Side-chain replacements in a nanobody directed at a Chloroflexota shikimate kinase

The nanobody covered a mostly helical surface of shikimate kinase from Chloroflexota, where a small hydrophobic patch and a short loop lay among arginine and glutamate side chains. All structures and binding effects described here came from prediction, and none was measured.

Target sequence: MWSGGLATNIVLAGFMGAGKTTVGRLVAHRLGWPFVDADDEIVARAGMSIPEIFARYGEAHFRQIEREVCAELARREHTVIATGGGALVDETNLKTMLASGLVVCLRVSAEAVAERLEGQEGRPLLKGDWRALLERRRPAYDAIPYQIDTTGKSPEAVADEIVTLWQTQNVSA

Starting nanobody: QVQLQESGGGLVQPGGSLRLSCAASGTTSDYGSFGWYRQAPGKERELVASIFRSGITLYAESVEGRFTISRDNVKNTLYLQMNSLKPEDTAMYYCRDNWRQSWGQGTQVTVSS

The predicted pose of the binder on its target:
């Protein structure tokens, strides 16, 4: 008998500005599940910010920690997990999360990101050319089986789509 | 569940060394990272060092180069080697199983002349 279970988690992927935290909290509230942000877990366990990890230990160290945290989160059940923008670019992390639950990429256009970042208060710090970063990561995002375009939708509408998708996958399984 | 017991604290002169131990009972080998934390009187508890399942370690800037975290998976024991101790290192020291969010009861370290 297979001990491999049905998918039990909902995992949100996508570029910065796609609304993963806001939507993730709404989905978790709707299902009565906990919500976890993978980057927050990394910070808590490292005792320092992600930029500090990069500065003191380097990106390779950060990515190995990220892989361990992803593996731990994937072992939870009935949890909504928001991942950092680069986390599921790593094929190991993507495979781990696909085995643990429904992985959904929240799509956002470059134009929508630009409006959110360039025309609004509280700039999230442009530490480089984010447009180039988005384009480099797009193939990895496109490889995620389930995509939801967030353009022109409220966070509540996006959350409704995710809950519906999850219910459909669990019924037809 | 996991029970954690710290030992090895005590009084030491500045510049001295101590080795703290944290014995874990129960099954802890499947997951997770462990950490050493400390709390000085009137201050919040702070992370001193972390060790991950892969063996990766991270340290608070204030102790880097002086403290070494390690674990012995056969004995289920977490260690903190503390060298070049300073009065600022005086605190109650706690170990934590980050996966189960379990704390030990603490061991006092006092560094004074």
């Amino acid at each position: 008998m297979w001990s491999g279970g049905l998918a039990t988690n909902i995992v949100l992927a996508g570029f910065m500005g796609a609304g993963k935290t806001t939507v993730g909290r709404l989905v978790a509230h709707r299902l009565g599940w906990p919500f976890v942000d993978a980057d927050d877990e990394i910070v808590a366990r490292a005792g320092m910010s992600i930029p500090e990890i990069f500065a003191r230990y380097g990106e390779a160290h950060f990515r190995q920690i990220e892989r361990e945290v992803c593996a731990e989160l994937a072992r939870r059940e009935h949890t909504v997990i928001a991942t950092g923008g680069g986390a599921l670019v790593d094929e190991t992390n993507l495979k781990t999360m696909l085995a643990s639950g429904l992985v959904v990429c929240l799509r956002v256009s470059a134009e929508a990101v630009a409006e959110r970042l360039e025309g609004q208060e509280g700039r999230p710090l442009l530490k480089g050319d984010w447009r180039a970063l988005l384009e480099r990561r797009r193939p990895a995002y496109d490889a995620i089986p389930y995509q939801i375009d967030t353009t022109g939708k409220s966070p509540e509408a996006v959350a409704d789509e995710i809950v519906t998708l999850w219910q459909t996958q669990n019924v037809s399984a | 569940q996991v029970q954690l017991q710290e030992s090895g604290g005590g009084l030491v002169q500045p510049g001295g060394s101590l080795r703290l131990s944290c014995a874990a009972s129960g099954t802890t080998s499947d997951y997770g990272s462990f950490g050493w934390y400390r709390q000085a009187p009137g201050k919040e508890r702070e992370l001193v060092a972390s060790i991950f399942r892969s063996g990766i370690t991270l340290y608070a800037e204030s102790v880097e180069g002086r403290f070494t975290i390690s674990r012995d998976n056969v004995k289920n024991t977490l260690y903190l080697q503390m060298n070049s101790l300073k009065p600022e290192d005086t605190a109650m020291y706690y170990c934590r199983d980050n996966w189960r969010q379990s704390w030990g009861q603490g061991t006092q370290v006092t560094v004074s002349s």

Residues were numbered sequentially along each chain, without an antibody numbering scheme. The target's hydrophobic patch comprised A46, M48, Y57 and I65, with R45, R56, E68, E72 and R75 supplying the surrounding charges. At the start, the nanobody met this surface mainly through CDR2. Each mutant was made from, and compared with, the best design so far, termed the baseline.

(1) F52->H replaced a CDR2 phenylalanine that rested against target R45 and I65. Predicted affinity fell sharply, and the mutant was set aside. No reliable bound arrangement emerged, perhaps because the more polar histidine was a poor partner for I65.

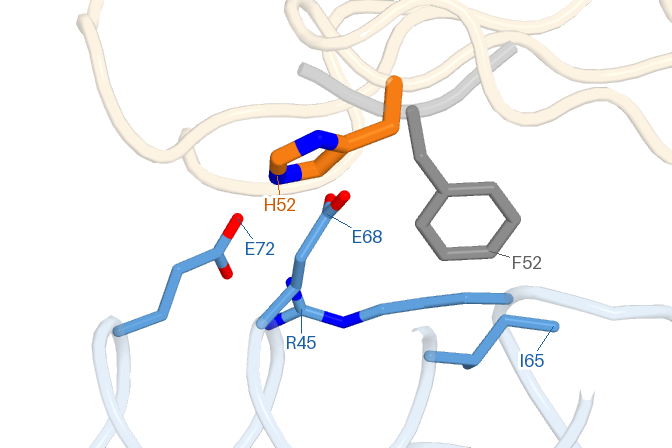
F52->H laid onto the baseline pose, with the old side chain in gray, the new one in orange, and target R45, I65, E68 and E72 in blue. Dashes in these pictures mark polar contacts in a single prediction; the text counts only contacts that most of the models share.

(2) G32->K + R53->E changed a CDR1 glycine that grazed target E72 and a CDR2 arginine whose backbone hydrogen-bonded to target E68. The mutant was predicted to bind more weakly and was not kept. The backbone bond survived, but E53 lay against target E68 and near E72, while K32 approached target R75. Like-charge repulsion at either position could have accounted for the loss.

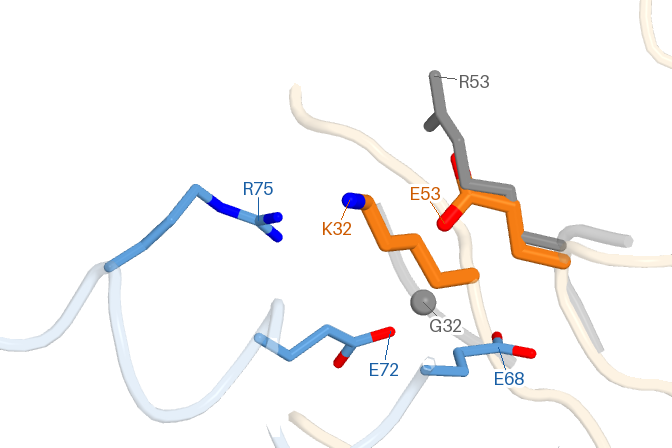
G32->K + R53->E with target E68, E72 and R75.

(3) F52->L put a smaller, aliphatic side chain in place of the ring touching target R45 and I65. Computed binding went down steeply, so the baseline stood. The complex could not be modelled with confidence, suggesting that, with these neighbouring residues, the interface depended on the ring's packing.

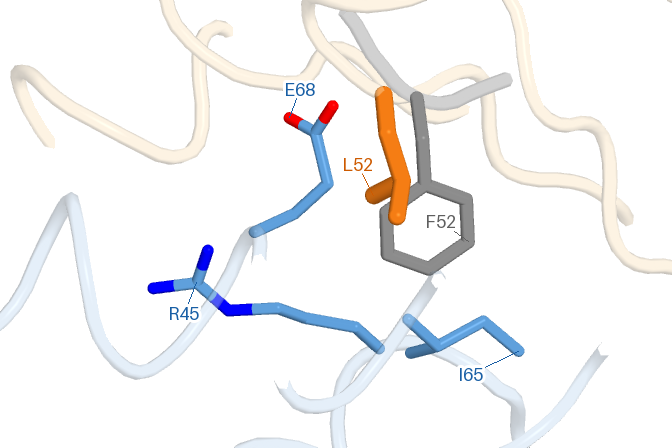
F52->L beside target R45, I65 and E68.

(4) S54->R replaced a CDR2 serine that hydrogen-bonded to target E68 through both backbone and hydroxyl. The modelled interaction became much weaker, and serine was retained. The mutant had no dependable placement. Although opposite in charge to E68, arginine probably could not reproduce the hydroxyl's short-range geometry.

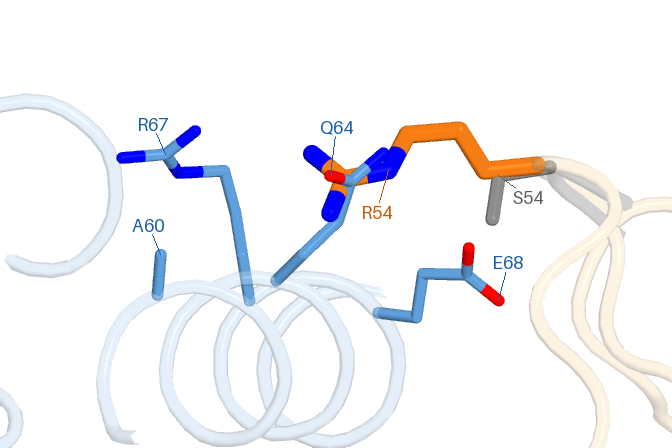
S54->R superimposed on the baseline pose, with target A60, Q64, R67 and E68.

(5) S54->N + I56->Y altered the same E68-bonded serine and a CDR2 isoleucine lying against target H61, Q64 and I65. This mutant was expected to be a far weaker binder and was dropped. Its binding mode was uncertain. Disturbed hydrogen bonding or crowding by tyrosine may have been responsible, but the two could not be separated.

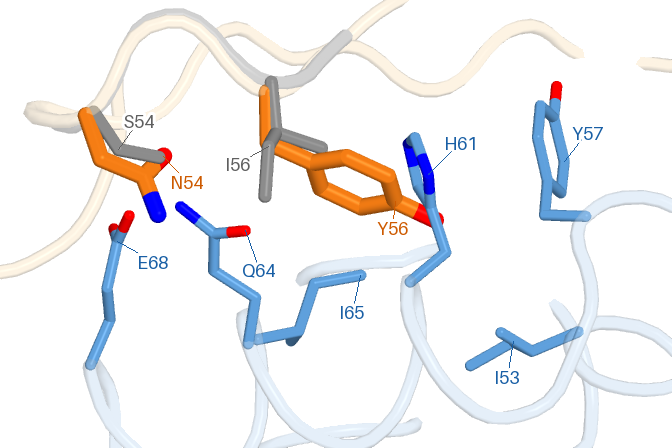
S54->N + I56->Y laid onto the baseline pose, with target I53, Y57, H61, Q64, I65 and E68.

(6) S54->K exchanged the hydroxyl bonded to target E68 for a flexible, positively charged side chain. Predicted affinity fell a long way, leaving the baseline unchanged. No convincing complex was obtained. As with arginine, complementary charge seemed a poor substitute for the compact serine.

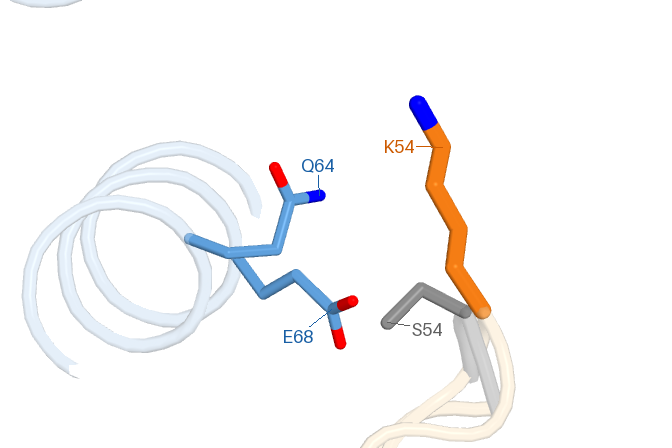
S54->K near target Q64 and E68.

(7) S50->N introduced an amide where a CDR2 serine hydrogen-bonded to the backbone of target R45. The mutant was predicted to bind much more weakly and was discarded. Its position on the target was unresolved, possibly because the larger asparagine fitted poorly so close to the target's main chain.

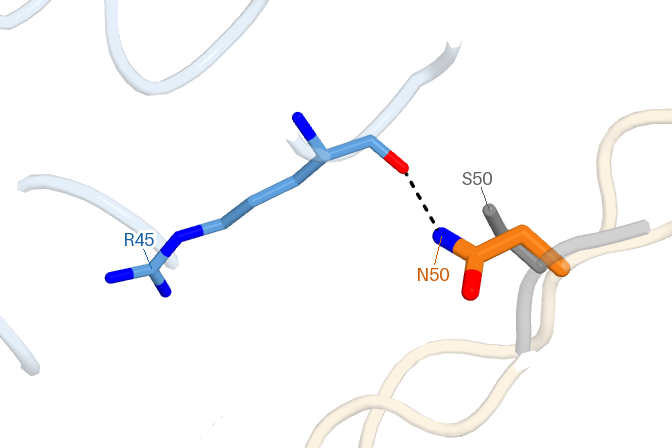
S50->N next to target R45.

(8) I56->S placed a small polar residue where isoleucine contacted target H61, Q64 and I65. Computed binding went far down, and isoleucine stayed. The model offered no trustworthy contacts, but loss of nonpolar packing against the helix was a likely cause.

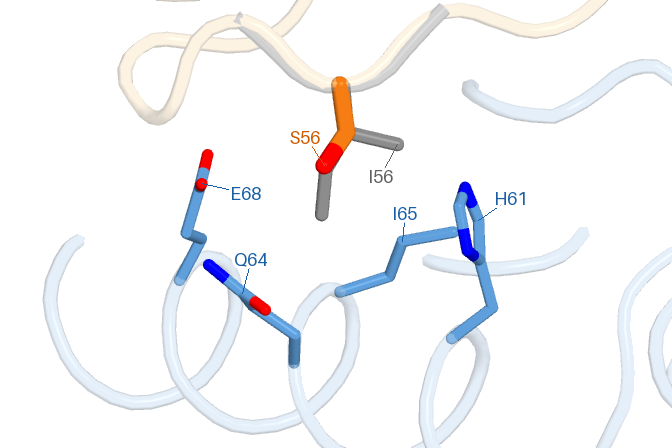
I56->S overlaid on the baseline pose, with target H61, Q64, I65 and E68.

(9) F52->K substituted lysine for the ring lying on target R45 and I65. The modelled interaction weakened greatly, and the baseline was kept. No well-defined complex resulted. A positive charge was presumably unwelcome between an arginine and a hydrophobic side chain.

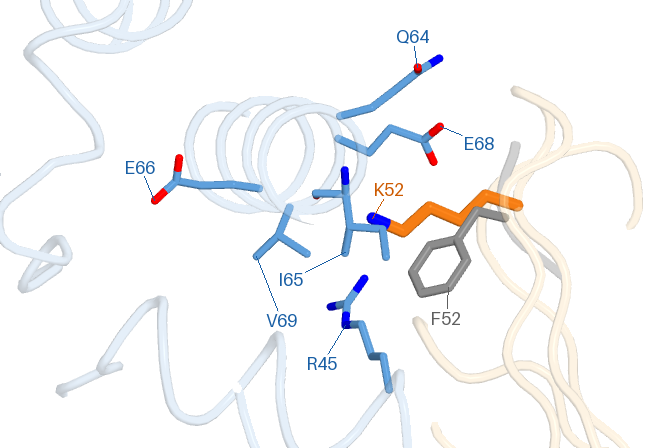
F52->K laid onto the baseline pose, with target R45, Q64, I65, E66, E68 and V69.

(10) F52->R + S54->A changed both the ring contacting target R45 and I65 and the serine bonded to target E68. The result was expected to be a much weaker binder and was not carried forward. It could not be placed reliably. The charge near R45, the missing hydroxyl, or both may have contributed.

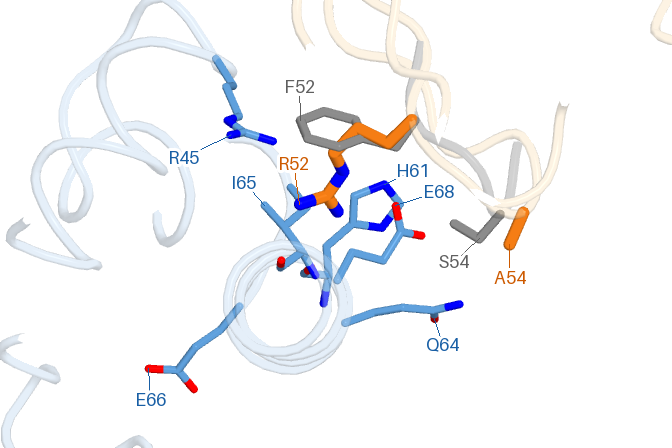
F52->R + S54->A superimposed on the baseline pose, with target R45, H61, Q64, I65, E66 and E68.

(11) W99->V shortened a CDR3 residue that lay across target E72, R75 and R76. Predicted affinity rose sharply, and this mutant became the baseline. V99 touched target R45 instead. Nanobody S33 also settled against R45 and hydrogen-bonded to its backbone, while S50 lost its bond to that backbone and framework L47 reached target G47. Removing the bulky indole may have let the nanobody seat more closely around R45 and the adjoining loop.

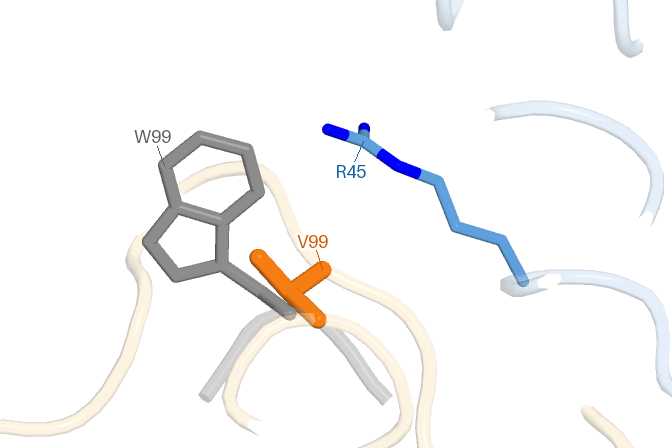
W99->V with target R45, the previous nanobody laid onto the new pose.

(12) S33->A + R53->D replaced the CDR1 serine that touched and hydrogen-bonded to target R45, and the arginine whose backbone bonded to target E68. Computed binding went up, and both replacements entered the baseline. A33 still touched R45 without the hydrogen bond, and D53 preserved the bond to E68. Nanobody L47 gained contact with target M48, whereas nanobody T57 lost a backbone bond to target H61. Aspartate showed none of the like-charge approaches seen with E53, perhaps because it was shorter, but neither replacement could be credited alone.

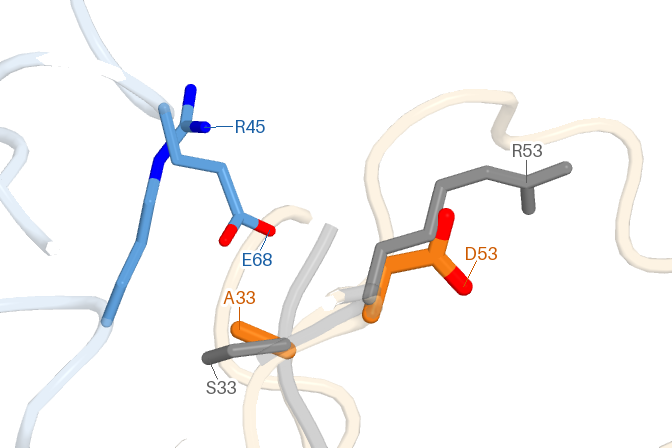
S33->A + R53->D with target R45 and E68.

(13) S50->N + D53->G altered a serine now bonded to the backbone of target A46 and the aspartate whose main chain bonded to target E68. The mutant was predicted to bind more weakly, so neither replacement was adopted. N50 bonded to the backbones of both R45 and A46, and G53 kept the E68 bond. Nanobody T57 regained its bond to target H61, but L47 lost target M48. Asparagine may have disturbed packing on the loop, or glycine may have loosened CDR2.

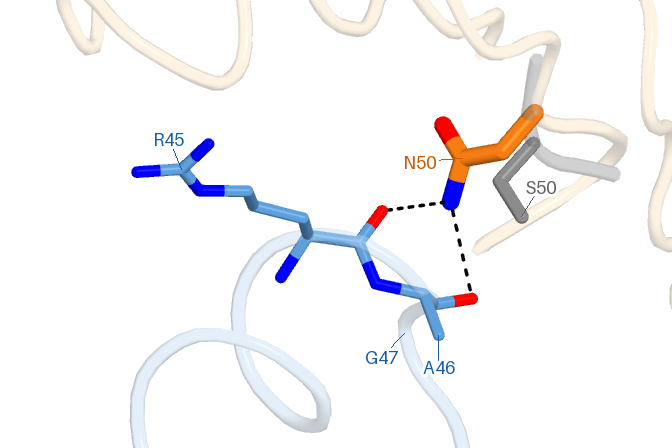
S50->N with target R45, A46 and G47.

(14) Y31->I exchanged a CDR1 tyrosine resting on target E72 for a branched aliphatic residue. Predicted affinity was essentially unchanged, and the baseline kept tyrosine. I31 also touched E72, suggesting that this contact did not require a ring.

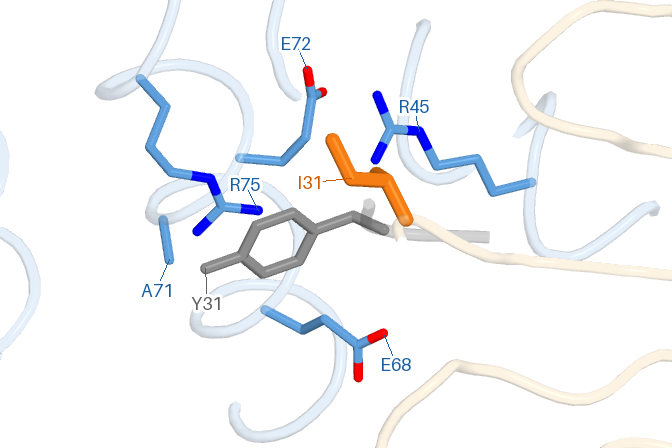
Y31->I with target R45, E68, A71, E72 and R75.

(15) I56->F enlarged the hydrophobic side chain seated on target H61, Q64 and I65. The modelled interaction got far weaker, and the mutant was rejected. No credible bound structure was found. Together with the serine result, this suggested a site suited to a medium-sized nonpolar residue.

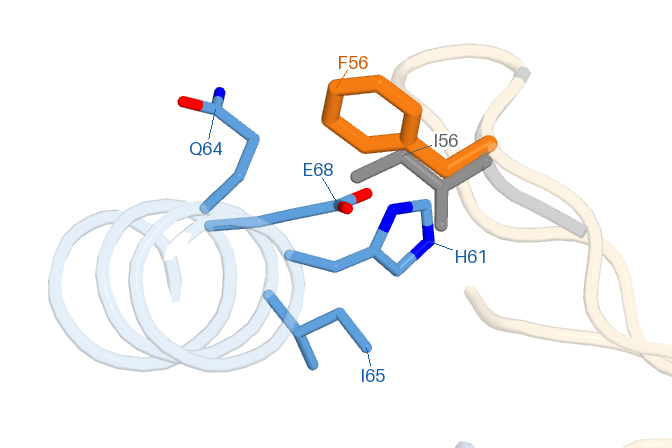
I56->F beside target H61, Q64, I65 and E68.

(16) F52->L was made in the current baseline, where the ring contacted target R45, A46, I65 and E68. The mutant was predicted to bind more tightly and became the baseline. L52 retained contact with I65 and E68, while nanobody Y31 gained packing against target R45 and E68 and a hydrogen bond to E68. The contrast with mutant 3 implied a dependence on the intervening replacements. With A33 and V99 now touching R45, the ring may have become dispensable, and its removal may have made room for Y31.

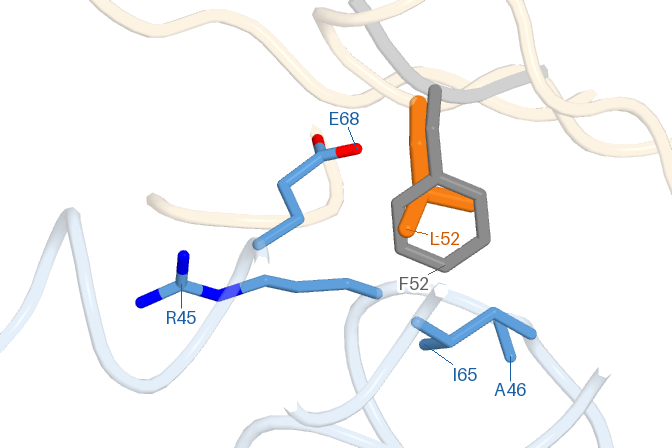
F52->L with target R45, A46, I65 and E68.

The best design overall carried S33->A + F52->L + R53->D + W99->V. Its interface was modelled with confidence, and it was expected to be a far stronger binder than the starting nanobody.

Final nanobody: QVQLQESGGGLVQPGGSLRLSCAASGTTSDYGAFGWYRQAPGKERELVASILDSGITLYAESVEGRFTISRDNVKNTLYLQMNSLKPEDTAMYYCRDNVRQSWGQGTQVTVSS

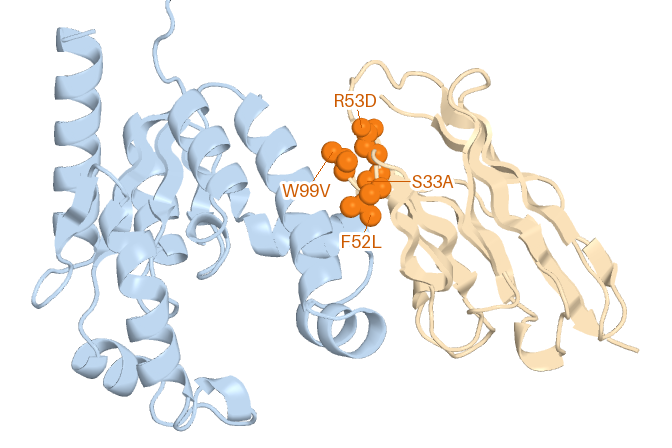
The whole final complex, with the target in pale blue, the nanobody in pale orange, and side chains differing from the start as orange spheres.

Overall, the predictions favored an interface carried by compact CDR2 side chains: serine at 50 against the target backbone, serine at 54 bonded to target E68, and isoleucine at 56 on target H61, Q64 and I65. Position 52 called for a hydrophobic residue against I65, with leucine preferred to phenylalanine only after positions 33, 53 and 99 had changed. Around target R45, the favored design placed valine at 99, alanine at 33 and tyrosine at 31, supported by a hydrogen bond from nanobody N98 to the R45 backbone. Position 53 held E68 through its main chain with every residue tried. Nanobody L47 and L58 covered the target's loop and hydrophobic patch, Y59 bonded through its backbone to target R56 and Y57, and E64 formed a salt bridge with R56, although none of these four was varied. The predictions argued against polar or positive residues at 52, long basic residues at 54, asparagine at 50, aromatic or small polar residues at 56, tryptophan at 99 and, less certainly, like charges close to target E68, E72 or R75.